# Designing a minibinder against a bacterial peroxiredoxin

How can a small helical protein grip a surface where exposed aromatic rings lie among charged side chains and backbone polar groups? Covering the rings shields them from water, but any polar group buried along the way needs a new partner. That is the problem posed by this site on a bacterial thioredoxin-dependent peroxiredoxin.

Target sequence: MSDSWEGKKLPEVSLSSSTGNTVHLPKDSAGSWTLLYFYPKDDTPGCTKQACSYRDNLEKFTQAGAKVYGISSDSLDSHKQFIDKFNLSFPLLSDPKQSLSGPLGVYGDQEWQGRVFKGLSRDSFLVGPDGTIRKVWRKVDPTKTVAETLEAILKEAGA

Starting binder, 64 residues: DEEEEEEYRRARRIFEKLFRKYRRRARRSRDPEEEFDRFMSDIIEYLEDYDPEDLKRLFDMYFQ

Structure prediction before any mutation:
């Protein structure tokens, strides 16, 4: 079962980073594996569980040759507060105009209890050293997704 | 039971806080639909661990 984005180049985008610089994707990640994980909103229960799990496993990603970026539509100020509150050790990117989440189908129509609204899905993307999307996860469980993404990186990088 | 009623009251307090924020912003906004979208995302993300039936009851109360 493959997503329509698997095998395609990541759209070129420039996003503000919690580290204070602008990150240019896929350019700045060239030569490394990159895990992009989109999450709906800073400092909410599920998003915090996911972020803390990446924090706690970050060295494993680094040893596998992968960078990790979290992405939401929240402001840089919100990201900085989220990082400080939970001692997060990886960059958060701000996509307030959905310049990446839109094309990738992360931002769009959502339904909850029969009500339709626009929002972010909890989706993740593994990007290879050449900028090609190698694997896509849609609507992931925040308590399981980190292990799933690490497993995929180890298979891809080990091959 | 007492645990379920207390959980509902916590969910209701959070829901009402988010709803008041949404109403205030929507009244001043040039795009009230965007504020509704933000409200929906907030409800889902802050209250995802609460009983879905309680949340349905709260929505029905405020959006009849």
């Amino acid at each position: 079962m493959s997503d329509s984005w698997e095998g395609k180049k990541l759209p070129e985008v420039s996003l503000s980073s919690s580290t204070g610089n602008t990150v240019h994707l896929p350019k700045d990640s060239a030569g490394s594996w990159t895990l992009l994980y989109f999450y709906p909103k800073d400092d909410t229960p599920g998003c915090t569980k996911q972020a803390c799990s990446y924090r706690d496993n970050l060295e494993k990603f680094t040893q596998a040759g992968a960078k990790v970026y979290g992405i939401s539509s929240d402001s840089l100020d919100s990201h900085k507060q989220f990082i400080d509150k939970f001692n997060l050790s990886f960059p958060l990117l701000s996509d307030p105009k959905q310049s990446l989440s839109g094309p990738l189908g992360v931002y769009g129509d959502q339904e909850w209890q029969g009500r339709v609204f626009k929002g972010l899905s909890r989706d993740s993307f593994l990007v290879g050293p050449d900028g090609t999307i190698r694997k896509v996860w849609r609507k992931v469980d925040p308590t399981k997704t980190v292990a799933e993404t690490l497993e995929a990186i180890l298979k891809e990088a080990g091959a | 039971d007492e645990e379920e009623e207390e959980e509902y009251r916590r969910a209701r307090r959070i829901f009402e806080k988010l709803f008041r924020k949404y109403r205030r912003r929507a009244r001043r906004s040039r795009d009230p639909e965007e504020e509704f979208d933000r409200f929906m995302s907030d409800i889902i993300e802050y209250l995802e661990d609460y009983d879905p039936e309680d949340l349905k009851r709260l929505f029905d109360m405020y959006f009849q």

All structures and binding outcomes here are computational predictions, and none has been measured. Each mutant is compared with the parent sequence, meaning the best design so far. Changes always refer to the binder.

## 1. Y46K + D60N

Problem: What do Y46K in helix 2 and D60N in helix 3 do together?

Solution: Predicted affinity falls sharply. Y46 rests against the target's K41 and T44, whereas lysine finds no lasting partner, and binder E45 loses its salt bridge to target R122. Position 60 grazes target R115 either way. A positive charge near target K41 may be unwelcome, but neither change is isolated.

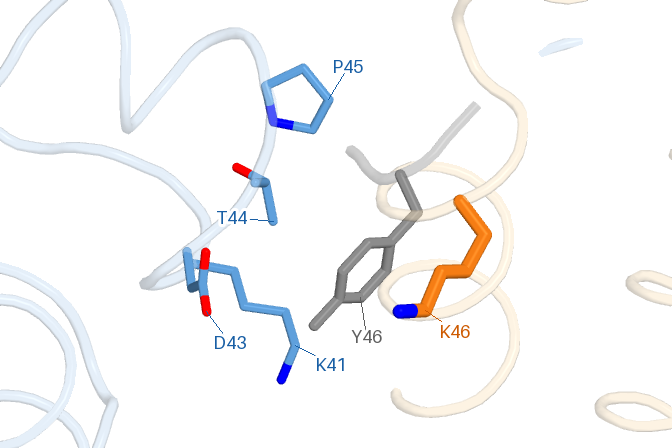
Y46K beside target K41, D43, T44 and P45, with the old side chain gray, the new one orange and target residues blue. These views use one predicted model apiece and draw its polar contacts as dashes; the text counts only contacts that most of the models share.

## 2. D42A + P52A

Problem: How does the binder fare with D42A in helix 2 and P52A in helix 3?

Solution: It scores about level with the parent sequence, which stays. The salt bridge from D42 to target K41 disappears, as does the backbone hydrogen bond from position 52 to target Q113. Binder E45 gains hydrogen bonds to the target's T44 and C47 backbone, perhaps compensating.

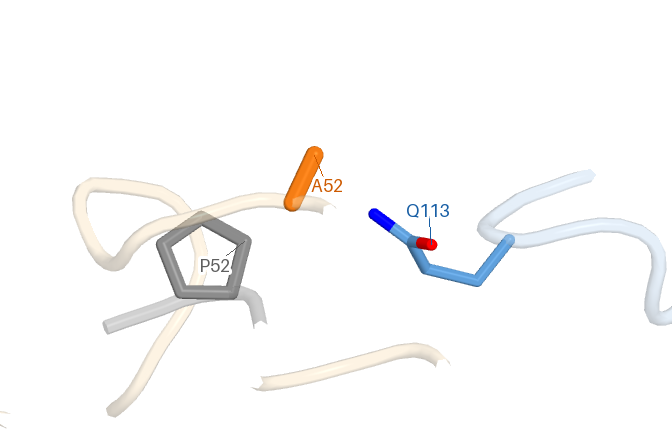
P52A beside target Q113.

## 3. D60K

Problem: What follows from reversing a charge in helix 3 with D60K?

Solution: The change is predicted to destabilize the complex. D60 only brushes target R115, and lysine makes no persistent contact. Repulsion between lysine and arginine is a plausible cause.

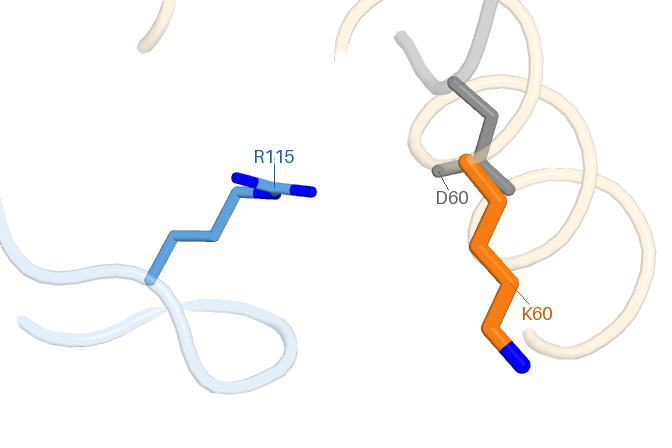
D60K near target R115.

## 4. D37Q

Problem: What happens when D37Q puts a longer, neutral side chain in helix 2?

Solution: The mutant scores far below the parent sequence. D37 lies against the target's F117 and K118 and hydrogen-bonds to the K118 backbone. With glutamine the binder cannot be placed reliably, suggesting that aspartate's reach or charge matters.

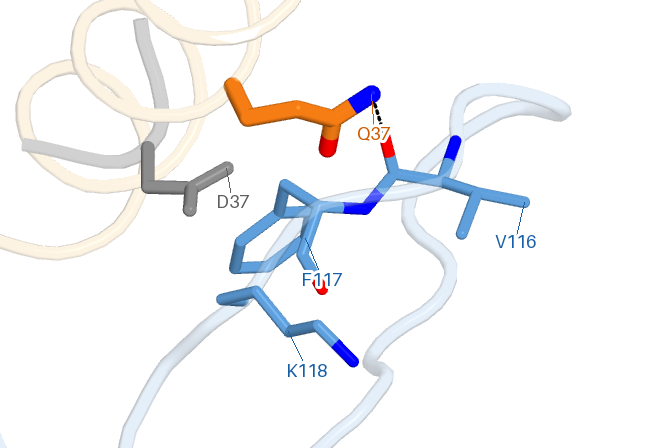
D37Q with target V116, F117 and K118.

## 5. K56L

Problem: How does K56L, a hydrophobic change in helix 3, affect the complex?

Solution: Predicted affinity holds steady, so the parent sequence remains. Lysine skims target Q113, while leucine settles against both Q113 and W112. Binder M40 loses contact with that tryptophan and P52 loses its hydrogen bond, so gains and losses may cancel.

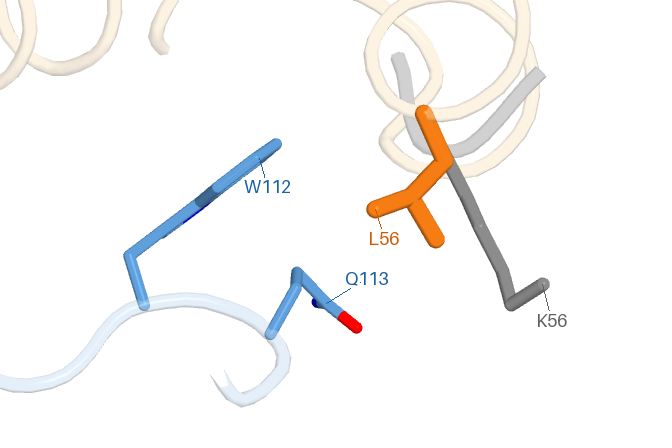
K56L with target W112 and Q113.

## 6. D42G + E45P

Problem: What do D42G and E45P, two poor helix formers, do in helix 2?

Solution: The pair scores much like the parent sequence and is not kept. Salt bridges to target K41 and R122 vanish. Proline nestles against the target's P40, K41 and T44, and binder S41 gains a hydrogen bond to the target's K118 backbone. The salt bridges appear replaceable.

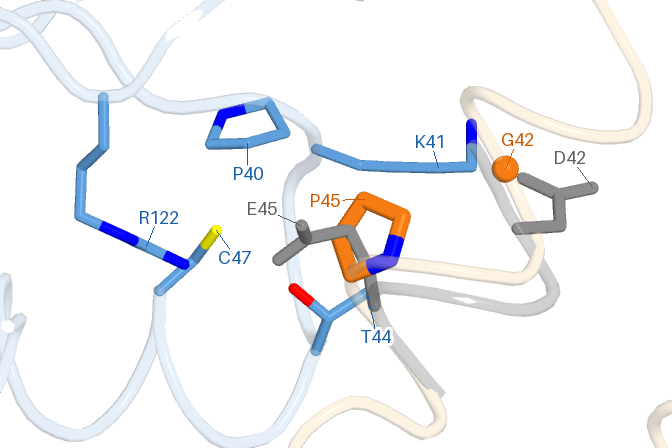
E45P and D42G with target P40, K41, T44, C47 and R122.

## 7. F63Y

Problem: What does F63Y do by adding a hydroxyl near the end of helix 3?

Solution: Little change in affinity is expected, and phenylalanine stays. Its glancing contact with target R115 fades with tyrosine, while binder D60 forms a salt bridge to that arginine. Position 63 seems peripheral.

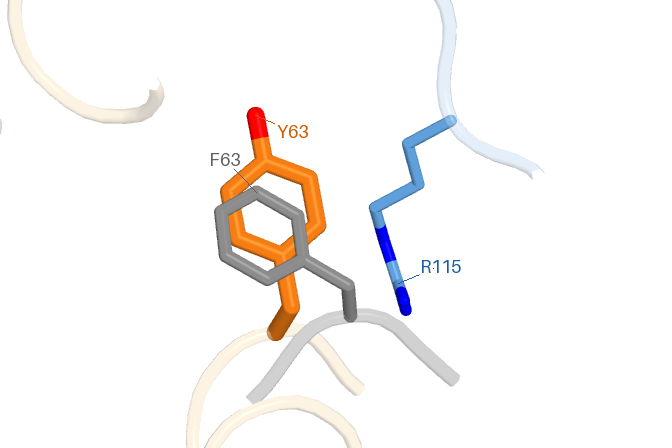
F63Y near target R115.

## 8. D37T

Problem: How does D37T, a short, neutral replacement in helix 2, compare?

Solution: It is expected to reduce affinity greatly. Again no dependable binding arrangement emerges. Neither threonine nor glutamine substitutes for aspartate, so a compact carboxylate at the target's K118 backbone probably anchors the binder.

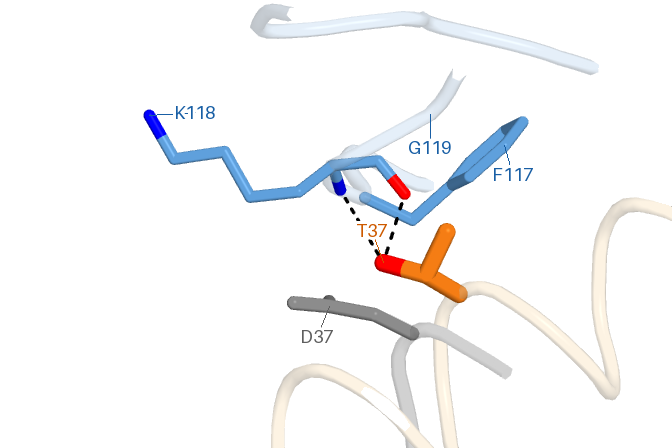
D37T with target F117, K118 and G119.

## 9. L55I

Problem: What comes of shifting a branch point in helix 3 with L55I?

Solution: The mutant scores on a par with the parent sequence and is set aside. Both isomers lean on target W112. Binder F59 loses contact with that ring, but the site seems to accept either hydrophobic shape.

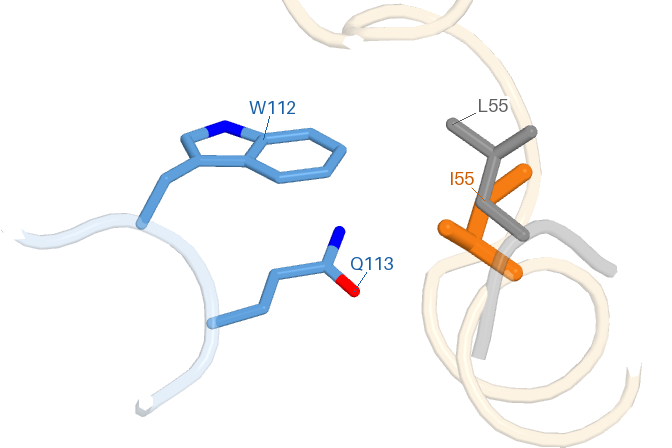
L55I with target W112 and Q113.

## 10. I44V + K56Q

Problem: What results from combining I44V in helix 2 with K56Q in helix 3?

Solution: Predicted affinity rises, and this mutant becomes the parent sequence. Valine keeps isoleucine's contacts with target W112 and F117. Where lysine only grazed target Q113, glutamine hydrogen-bonds to target R115, a natural partner for an amide oxygen. Binder E45 and Y46 also gain hydrogen bonds, to the target's T44 and D43 backbone respectively. Neither change can be credited alone.

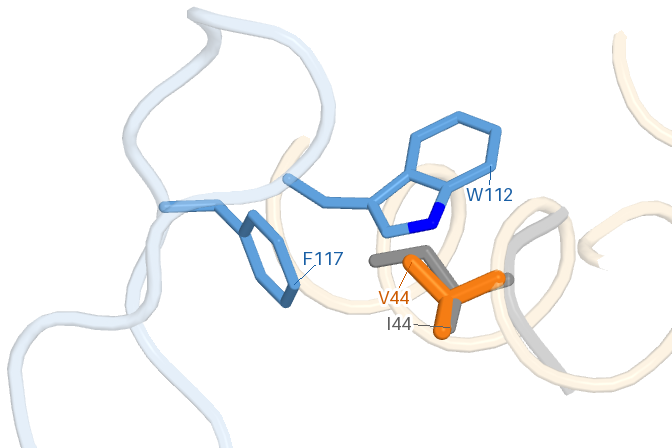
I44V with target W112 and F117.

## 11. M40I + L55K

Problem: How do M40I in helix 2 and L55K in helix 3 affect the new parent sequence?

Solution: Together they are expected to reduce affinity. Methionine touches target R115 and F117, whereas isoleucine touches W112 and F117. Lysine keeps leucine's contact with target W112 but brings a charge. The recently gained hydrogen bonds of binder E45 and Y46 disappear. Either change could be responsible.

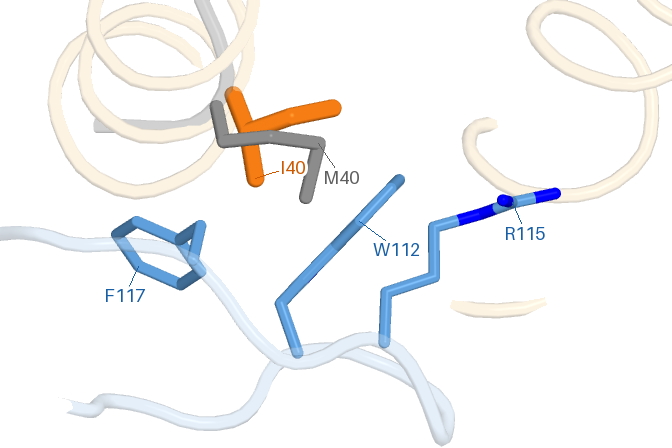
M40I with target W112, R115 and F117.

## 12. F36Y

Problem: What does an added hydroxyl do in helix 2, with F36Y?

Solution: The mutant scores above the parent sequence and replaces it. Phenylalanine lightly touches target V116, and tyrosine brushes R115 as well. Such faint contacts do not explain the gain.

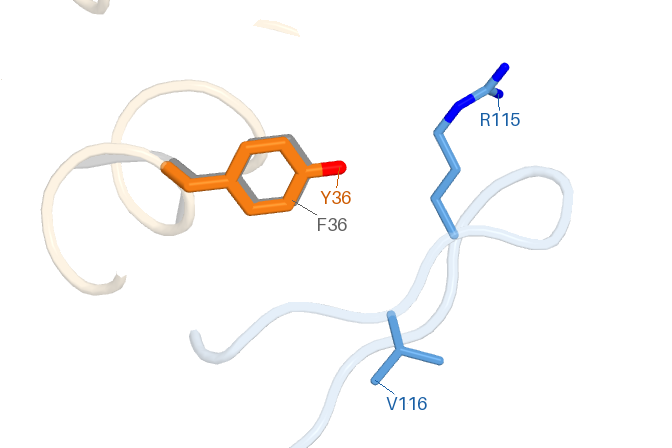
F36Y with target R115 and V116.

## 13. D42E + F59G

Problem: What follows from D42E in helix 2 together with F59G in helix 3?

Solution: Predicted affinity falls. Glutamate preserves the salt bridge to target K41. Glycine, however, gives up phenylalanine's packing against target R115, and binder Q56 loses its hydrogen bond there. Glycine also tends to loosen helices, making F59G the likelier cause, though it is not tested alone.

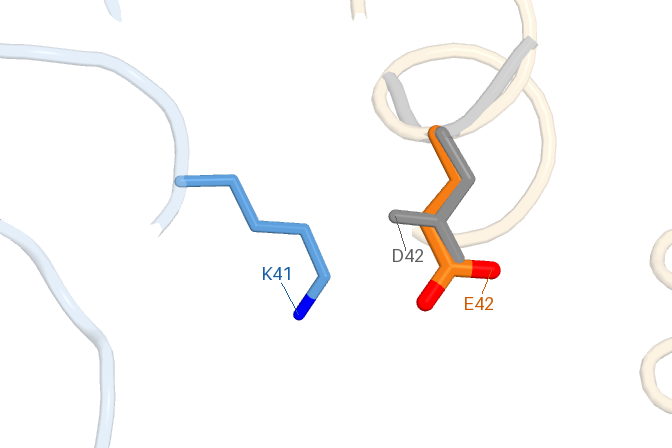
D42E beside target K41.

## 14. M40K

Problem: How does M40K, which keeps a long chain but adds charge, fare in helix 2?

Solution: It is predicted to destabilize the complex severely. Lysine still touches target F117 and gains a hydrogen bond to the target's V116 backbone, but loses methionine's packing on R115. The new bond probably cannot repay the cost of placing a positive charge near that arginine.

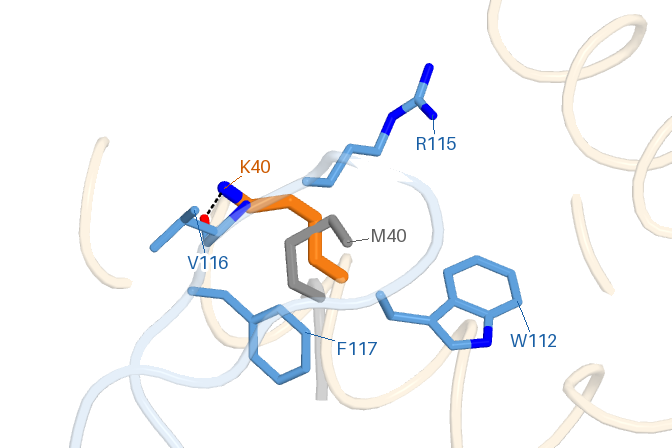
M40K with target W112, R115, V116 and F117.

## 15. F63L

Problem: What happens when F63L removes a ring from the end of helix 3?

Solution: Predicted affinity is essentially unchanged, and the parent sequence stands. Neither residue keeps contact with the target, consistent with the earlier tolerance of tyrosine.

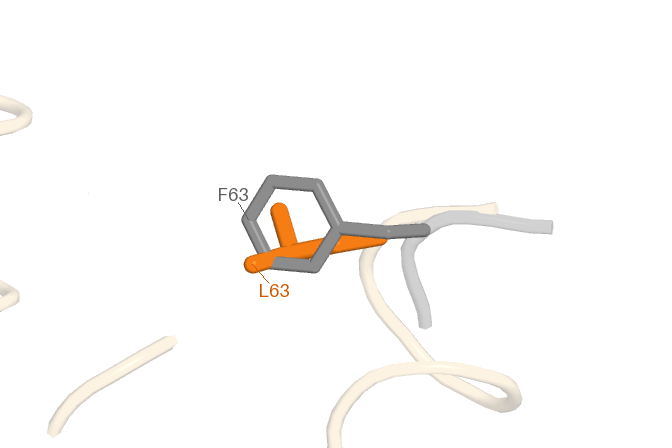
F63L, with no target residue close enough to be drawn.

## 16. S41Q

Problem: What does S41Q do by lengthening a polar side chain in helix 2?

Solution: It is expected to enhance affinity and is carried forward. Serine hardly reaches the target's F117, K118 and G119. Glutamine packs against target P40 and F117 and hydrogen-bonds to the L120 backbone. Its length seems to fill a gap while giving its amide a partner.

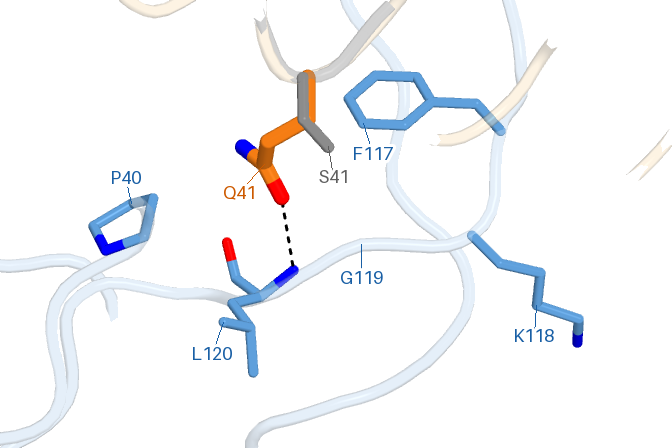
S41Q with target P40, F117, K118, G119 and L120.

## 17. Y46F

Problem: What is the effect of removing a hydroxyl from helix 2 with Y46F?

Solution: The mutant scores alongside the parent sequence, so tyrosine stays. Both rings rest on target T44, suggesting that the hydroxyl contributes little in this design.

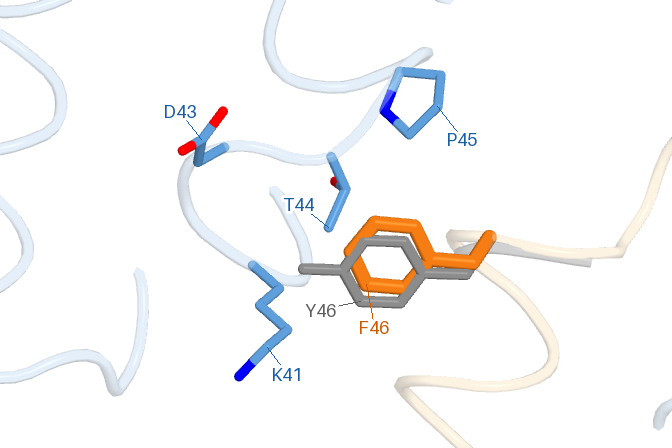
Y46F with target K41, D43, T44 and P45.

## 18. L47F

Problem: How does the interface respond to a bulkier residue in helix 2, L47F?

Solution: The mutant scores below the parent sequence. Phenylalanine, like leucine, only grazes target W112, while binder E48 loses its packing on that ring. The added bulk may disturb its neighbours without improving the fit.

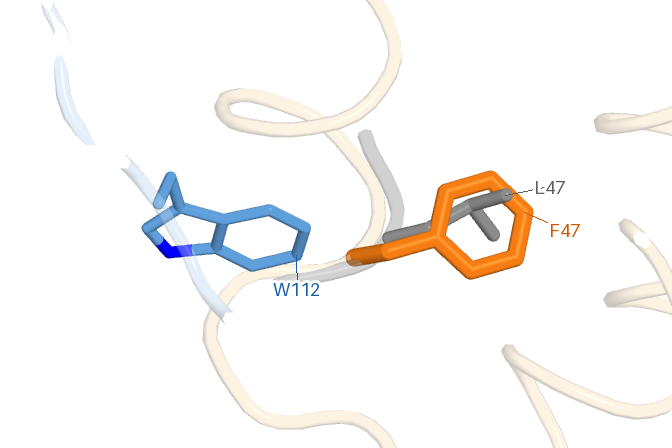
L47F beside target W112.

## What does this target want from a binder?

The best design is mutant 16, carrying F36Y + S41Q + I44V + K56Q. It scores far above the starting binder, and its interface is predicted with confidence.

Final sequence: DEEEEEEYRRARRIFEKLFRKYRRRARRSRDPEEEYDRFMQDIVEYLEDYDPEDLQRLFDMYFQ

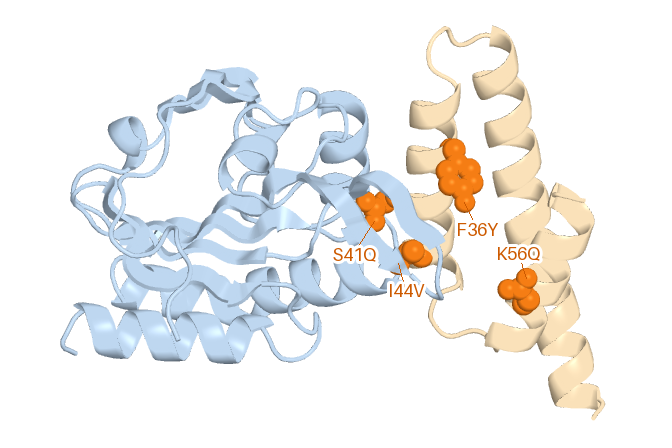
The final complex, with the target pale blue, the binder pale orange and side chains that differ from the start as orange spheres.

The predictions favor a hydrophobic core on the target's W112 and F117. Binder M40, I43, V44 and L55 cover these rings, while M40 and F59 lie along target R115. Around this core, they favor aspartate at binder position 37 and glutamine at 41, reaching the target's K118 and L120 backbone. They also favor tyrosine at 36, for unclear reasons, and glutamine at 56 in combination with valine at 44.

The binder's edges appear more forgiving: either aromatic tried at 46 serves against target T44, the salt bridges from 42 and 45 can be traded for other contacts, and 63 matters little. The predictions argue against replacing D37, placing lysine at 40 or 60 near target R115, or enlarging L47 to phenylalanine. Lysine at 46 or 55 and glycine at 59 are also suspect, though each appears only alongside another change.